Side-chain substitutions in a nanobody against an ACT domain-containing protein

The target is an ACT domain-containing protein from Streptacidiphilus, possibly just one domain of it: MSTVLEAPVPRPVRVATGSTLIATVVPGRGLLGRLAAVLSAHPVQALALRTPSAGPAVVEVTVADAHRARVRAKLLRMVDVLDVVDGGEPV

The starting binder is a 124-residue nanobody: EVQLVESGGGLVQPGGSLRLSCAASGFTFEPRAMSWVRQAPGKGLEWVAVIGVKPSKKDYVDSVKGRFTISRDNAKKSLYLQMNSLRAEDTAVYYCARIYTGRYFVGDHLGLVRGQGTLVTVSS

Structure prediction before any mutation:
Amino acid sequence: MSTVLEAPVPRPVRVATGSTLIATVVPGRGLLGRLAAVLSAHPVQALALRTPSAGPAVVEVTVADAHRARVRAKLLRMVDVLDVVDGGEPV
Amino acid sequence: EVQLVESGGGLVQPGGSLRLSCAASGFTFEPRAMSWVRQAPGKGLEWVAVIGVKPSKKDYVDSVKGRFTISRDNAKKSLYLQMNSLRAEDTAVYYCARIYTGRYFVGDHLGLVRGQGTLVTVSS
């Protein structure tokens, strides 16, 4: 009997201890500098700038849960930032 | 249930104009940046325009700047794309979209929540 072993489908999963915020941004001069200034007082666990193939640029920020609401508010005040949404949480 | 329903596509000559509309339901529309993406025949998806929570915050792919205008009406939960000076290369299915932030995250490509699209054909 031929058995086809299908590779496992990736499942929604995991992550470290923080909350990931996803900010849609307009890229431009000084974005990284302004972002660093906004985040400097917070315990940032991860930071990434991404350019999806069919979406606007985004900044992903992972911070401790206790800082999430404050960081969201600060990001939303940035001239570069179009929205901020919550990413998934660890299971 | 999240729904995005595009309308306003059609056949138009080069240099013409069309206005696309998108009706959104099933999510809180106002706090979300919204996008138009398009797919030309036989091609992949291309981002076209994005509008922020604050509607004055907008951006466009270079090929449409000066010709297309994105706008939104939060009271009507609607997104719009005014397309002027249309060219043959603008022929595509146009989709109203937003970033999907459900159970999948970090390390994955960000997904899009989009409707079924509306066809725009620019042809002599």

All structures and binding effects here come from computation rather than experiment. Residues are numbered sequentially along each chain, not by an antibody scheme.

The binder's CDR1 loop lies against target T24, L82, D83 and V85, while CDR2 makes hydrogen bonds to the backbone of target M78, V81 and L82. Framework residue W47 rests on the target's A54–P56 loop, and CDR3 reaches target V58 and V85. Each mutant is built from and compared with the reference, the best binder so far, which is initially this starting design.

1. Problem: Binder K57 hydrogen-bonds to the backbone of target M78 and V81 and touches V79 and L82; binder D59 touches target V26. Should K57Y with D59E go into affinity maturation? Solution: No, the pair is predicted to undermine binding. No reliable pose emerges, so blaming the loss of lysine's hydrogen bonds is only a guess.

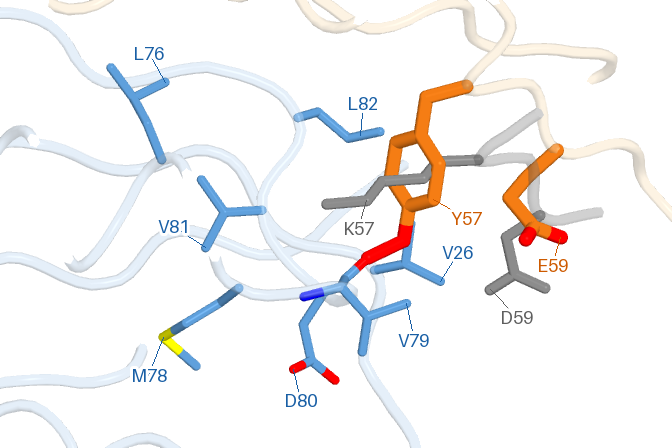
K57Y and D59E near target V26 and M78–L82, with old side chains gray, new ones orange and target residues blue. These views use one predicted model apiece and draw its polar contacts as dashes; the discussion ignores those that don't recur across predictions.

2. Problem: A33V enlarges a CDR1 alanine that sits against target T24, L82 and D83 and bonds to D83 through its backbone. Where does this mutant stand? Solution: Behind the reference in predicted binding. Valine still meets target T24 and L82, but the pose shifts, the D83 bond disappears and binder R32 leaves target V85. The branched side chain probably needs too much room.

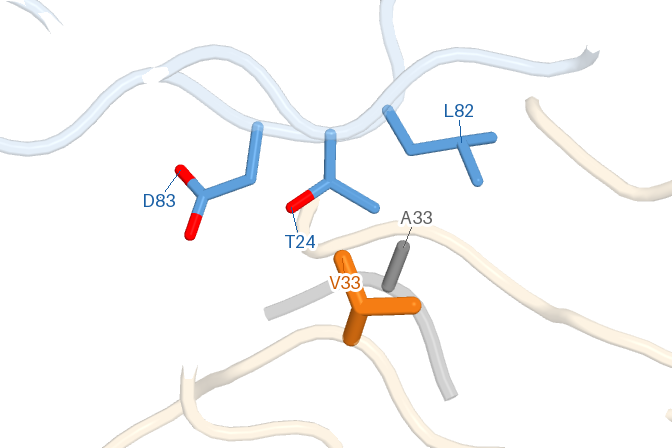
A33V beside target T24, L82 and D83.

3. Problem: G52A alters a CDR2 glycine that grazes target L82, and V106A a CDR3 residue with no lasting contact. Would this mutant bind less well than the reference? Solution: Yes, less well, as modelled. Binder A52 now presses on target L82 and binder A106 brushes target A7 and V9, but the shifted binder loses the backbone bond from its V53 to target L82. The added methyl may pry the backbones apart, though neither substitution is isolated.

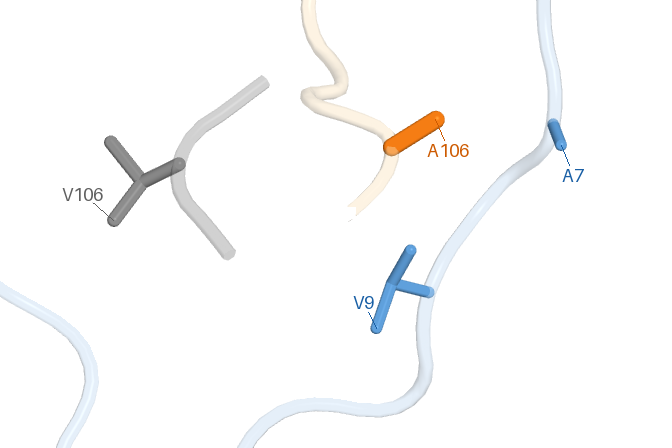
V106A near target A7 and V9, with the old binder laid onto the new pose.

4. Problem: Binder glycines G52 and G107 only skim target L82 and R50, respectively. What is the verdict on G52I with G107D? Solution: Strongly detrimental to predicted binding, with no trustworthy pose. Isoleucine may crowd target L82, or either loop may need glycine's conformational freedom.

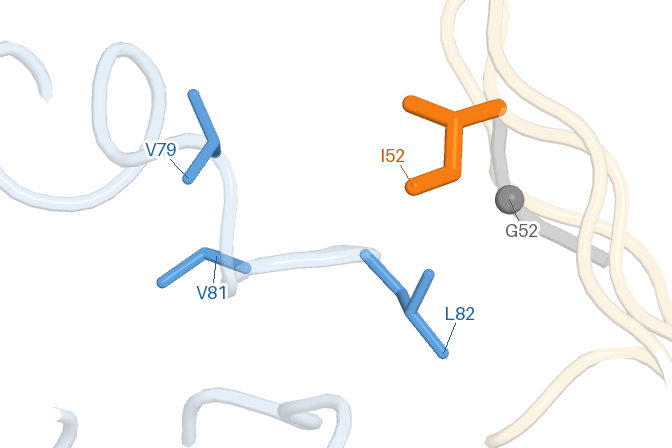
G52I near target V79, V81 and L82.

5. Problem: K57F replaces the CDR2 lysine that bonds to the backbone of target M78 and V81. Should it be avoided? Solution: Yes, computed binding drops. The ring lies against target V26 and V79–L82, and in the shifted pose binder R32 and K54 gain polar contacts while binder D59 leaves target V26. These gains apparently cannot replace an amine that donates hydrogen bonds to backbone carbonyls.

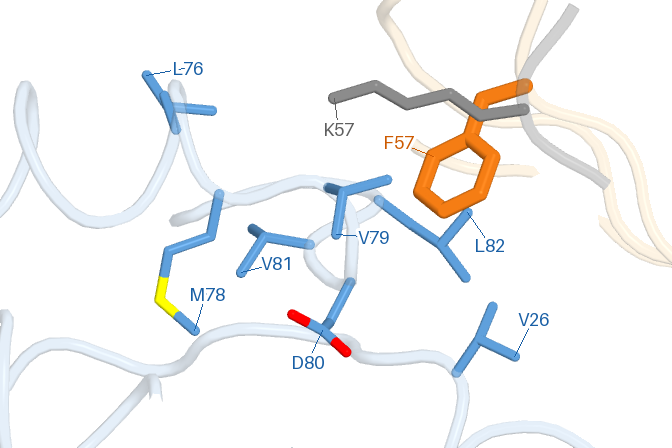
K57F beside target V26, L76 and M78–L82.

6. Problem: V106S puts a polar residue at a CDR3 position with no persistent target contact. Should it go into affinity maturation? Solution: It is optional, since predicted binding seems unaffected. Serine also stays free of the target, which probably explains the tolerance. The pose shifts, with binder K57 trading contact with target L82 for a bond to the target L76 backbone.

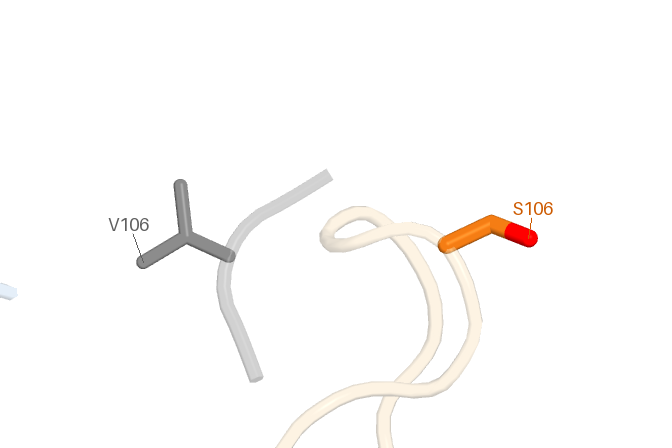
V106S, with the old binder laid onto the new pose and no target residue close enough to draw.

7. Problem: T101S trims a CDR3 threonine resting on target V85, and V106S again changes the unengaged valine. Where does the pair stand? Solution: Level with the reference in computed binding. The pose moves and binder S101 merely grazes target V91, suggesting that the V85 contact is worth little. The starting design remains the reference.

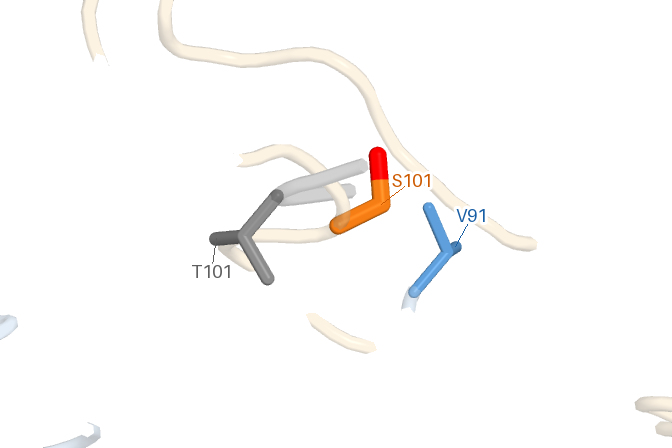
T101S near target V91, with the old binder laid onto the new pose.

8. Problem: Y100D exchanges a CDR3 tyrosine that has no stable target contact for a small acid. Would this mutant bind less well? Solution: No, it is predicted to bind far better, and it becomes the reference. Aspartate makes no lasting contact either, but the pose shifts: binder Y104 hydrogen-bonds to target E60 and binder F105 meets target V58, while binder W47, K57 and T101 each give up some packing. The benefit seems indirect, perhaps from letting CDR3 settle differently against the target's strands.

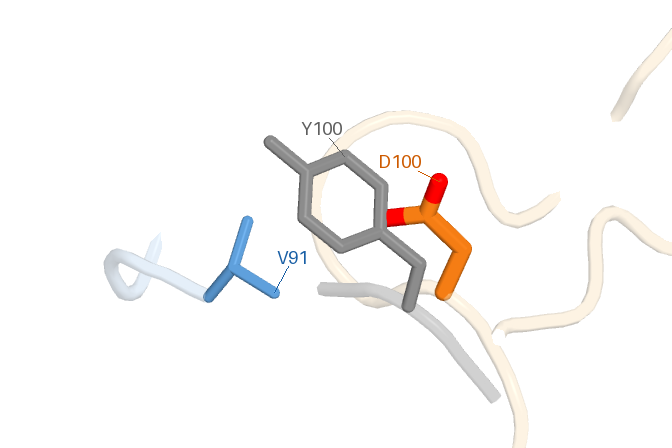
Y100D with target V91.

9. Problem: Binder F105 now lies against target R50 and V58. What is the verdict on F105I? Solution: Neutral for predicted binding, and it is not kept. Isoleucine retains only the R50 contact. Other CDR3 contacts rearrange, and gains such as a backbone bond from binder D108 to target S53 may offset the losses.

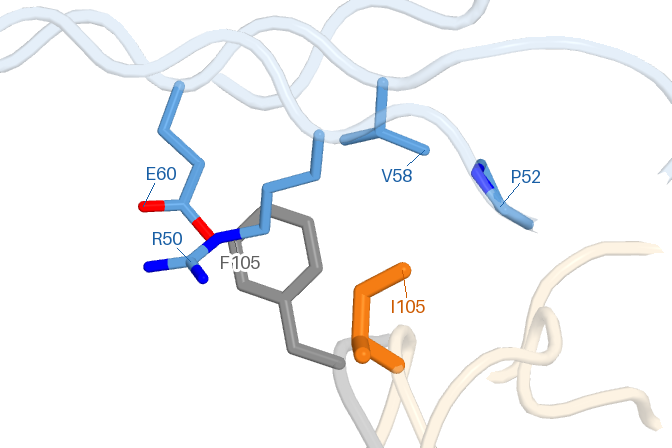
F105I among target R50, P52, V58 and E60.

10. Problem: A33G removes the methyl nestled against target T24, L82 and D83; Y104D replaces a tyrosine that covers target I22, V58 and E60 and bonds to E60. Should the pair be avoided? Solution: Yes, modelled binding falls steeply. Binder G33 keeps only its backbone bond, D104 disengages, and F105 and G107 lose their holds as the pose shifts. Lost nonpolar packing and repulsion from target E60 could both contribute.

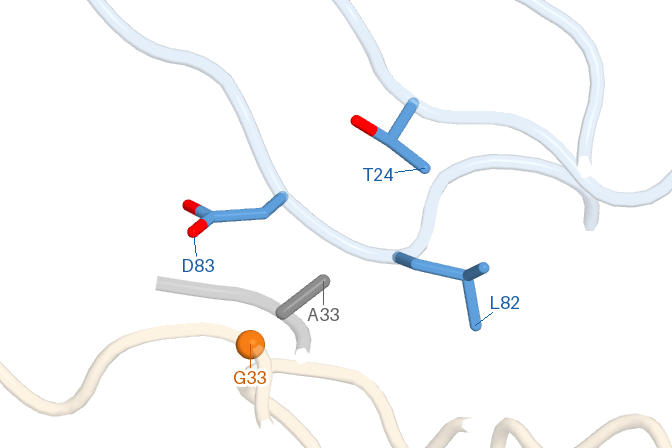
A33G beside target T24, L82 and D83.

11. Problem: In CDR1, P31 skims target D83 and R32 leans on target V85. Should P31L with R32K go into affinity maturation? Solution: This is optional, as computed binding hardly changes, and the reference stays. Leucine only brushes target D83 and V85, while lysine preserves the V85 contact, plausibly because it resembles arginine in reach and charge.

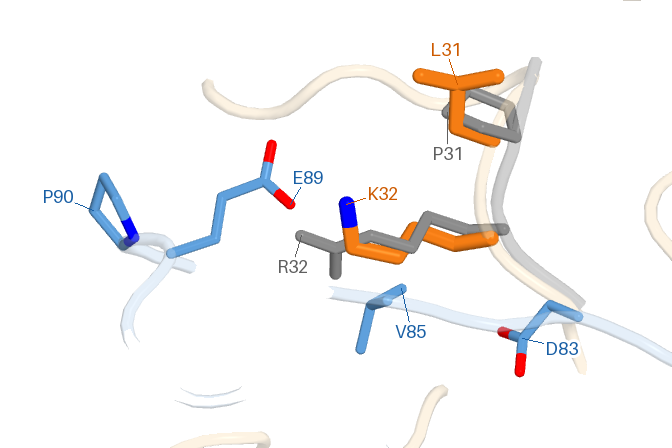
P31L and R32K near target D83, V85, E89 and P90.

12. Problem: G52E places an acid where the binder's glycine lightly touches target L82. Where does this mutant stand? Solution: Far behind the reference in predicted binding, without a dependable pose. Every mutant with a side chain here has fared worse, which suggests that CDR2 has little room beside target L82.

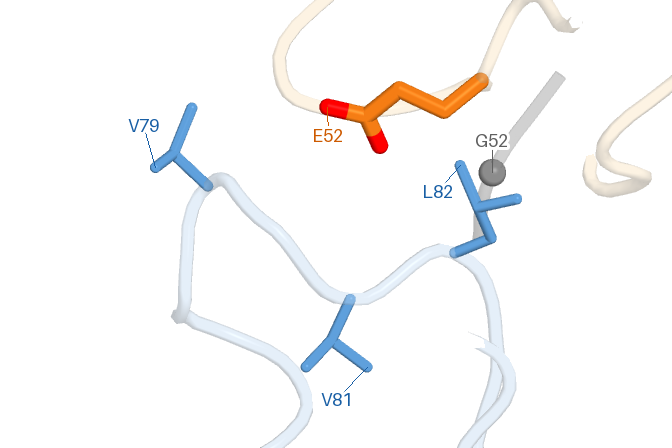
G52E near target V79, V81 and L82.

13. Problem: Binder V53 pairs its backbone with target L82 and touches D83, while binder D59 meets target V26. Would V53H with D59Y bind less well? Solution: No, it is expected to bind about as well, so the reference is unchanged. Histidine keeps both interactions, as makes sense where the hydrogen bond uses only backbone. Tyrosine adds contact with target L82 and a bond to the target V79 backbone, perhaps balanced by losses at binder V50 and G107.

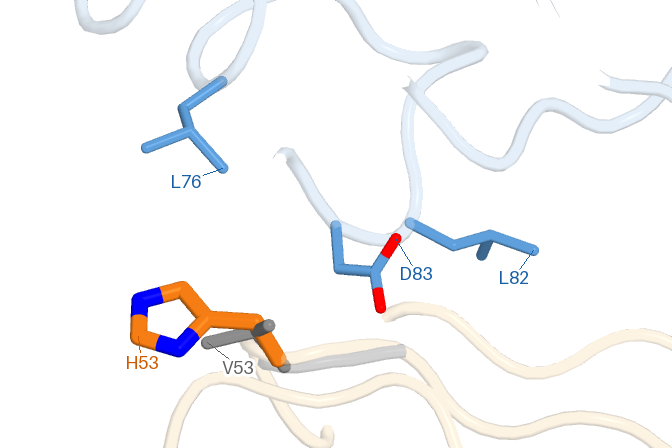
V53H beside target L76, L82 and D83.

14. Problem: R32K changes the arginine on target V85, and Y104V shortens the residue spanning target I22, V58 and E60. What is the verdict? Solution: Detrimental to modelled binding. Valine touches target I22 and V58 but no longer reaches E60, and lysine only grazes target D83 and V85. Because R32K is tolerated alongside P31L, valine is the likelier cause.

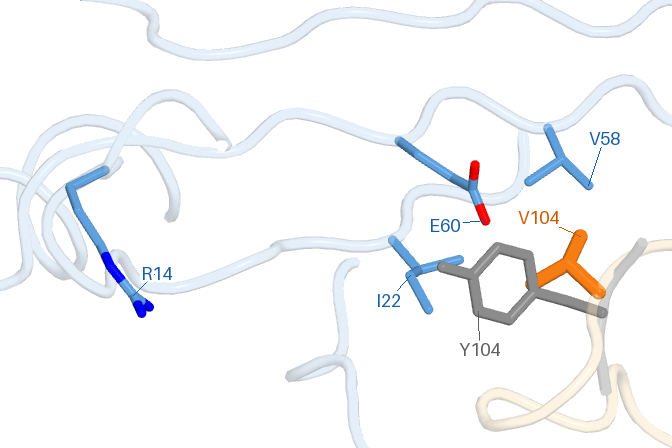
Y104V among target R14, I22, V58 and E60.

15. Problem: P31E replaces the proline skimming target D83, and Y104L the tyrosine that covers target I22 and V58 and bonds to E60. Should they be avoided? Solution: No, together they boost predicted binding, and this mutant becomes the reference. Leucine spans target I22, V58 and E60 without the hydrogen bond, glutamate brushes target D83 and V85, and binder I99 gains contact with target T24. Nonpolar reach may matter more at position 104 than a hydroxyl, although the credit cannot be divided between the substitutions.

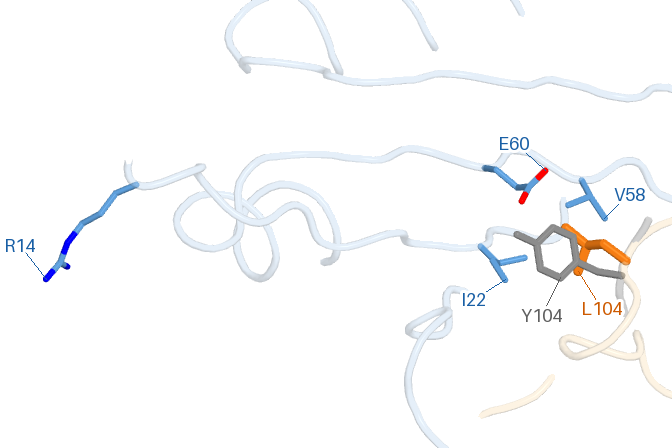
Y104L among target R14, I22, V58 and E60.

16. Problem: K54D in CDR2 and R103E in CDR3 reverse two charges that make no sustained target contact. Should they go into affinity maturation? Solution: They are optional, with predicted binding about the same, and are not carried forward. Neither acid engages the target, so both probably face solvent.

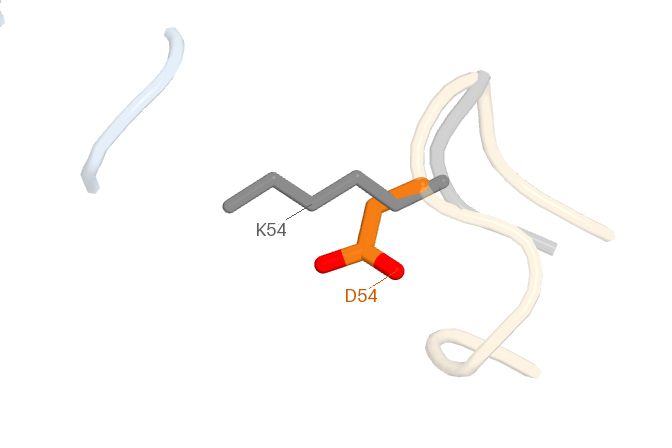
K54D, with no target residue close enough to draw.

17. Problem: A33D brings a charge to the alanine's site against target T24, L82 and D83. Where does this mutant stand? Solution: Far behind the reference in computed binding, and no convincing pose forms. A carboxylate would probably be crowded, poorly hydrated and repelled by target D83.

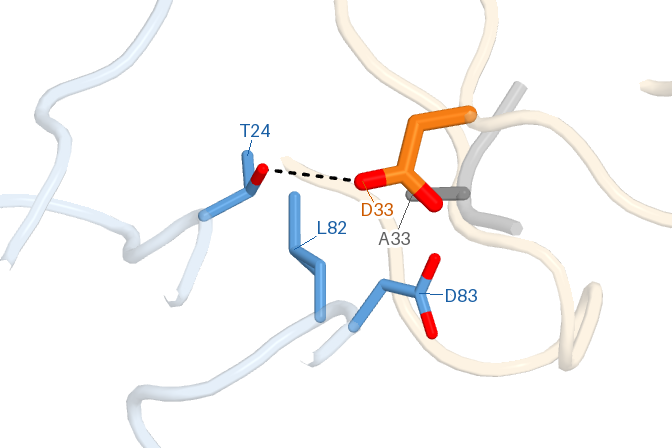
A33D beside target T24, L82 and D83.

18. Problem: Binder D59 touches target V26, and binder L110 rests on target P56 and V58. Would D59S with L110D bind less well? Solution: Yes, weaker binding is predicted. Serine keeps the V26 contact, but aspartate leaves the target and binder W47 slips from target P56 to A54. The likelier cause is the exchange of leucine for a charge beside a nonpolar patch.

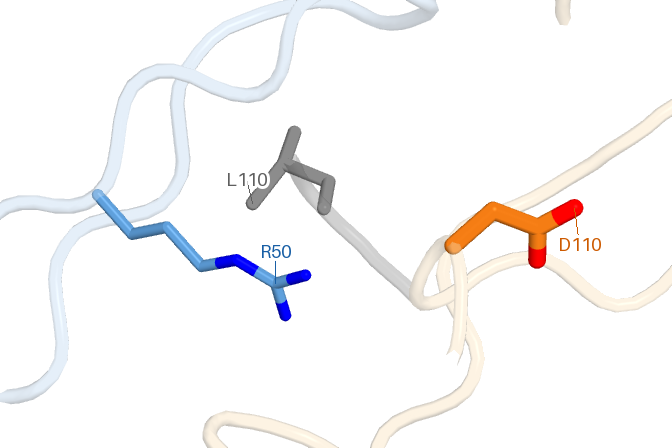
L110D near target R50, with the old binder laid onto the new pose.

The best design overall carries P31E, Y100D and Y104L, has a confidently modelled interface, and is predicted to bind far better than the start: EVQLVESGGGLVQPGGSLRLSCAASGFTFEERAMSWVRQAPGKGLEWVAVIGVKPSKKDYVDSVKGRFTISRDNAKKSLYLQMNSLRAEDTAVYYCARIDTGRLFVGDHLGLVRGQGTLVTVSS

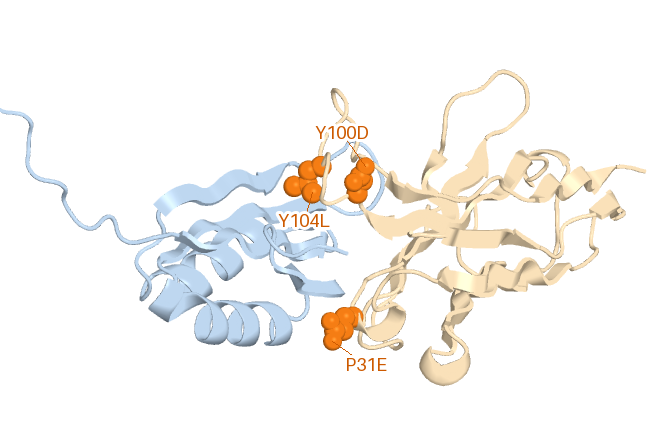
The final complex, with the target pale blue, the binder pale orange and side chains that differ from the start as orange spheres.

The predictions favor a close fit around target L82 and D83. On the binder, that means alanine at 33, glycine at 52, a backbone hydrogen bond from 53, where valine or histidine serves, and lysine at 57 to engage the target's backbone. Binder R32 adds a salt bridge to target D83 in the final model, though lysine appears tolerable there.

Over target I22, R50, P56 and V58, they favor sizeable hydrophobic CDR3 side chains: leucine or tyrosine at 104, phenylalanine or isoleucine at 105, and leucine at 110, helped indirectly by aspartate at 100. Binder positions 54, 103 and 106 look more forgiving. The changes to avoid are added bulk at 33 or 52, an aromatic ring at 57, a short side chain at 104, and acids at 33, 52, 104 or 110.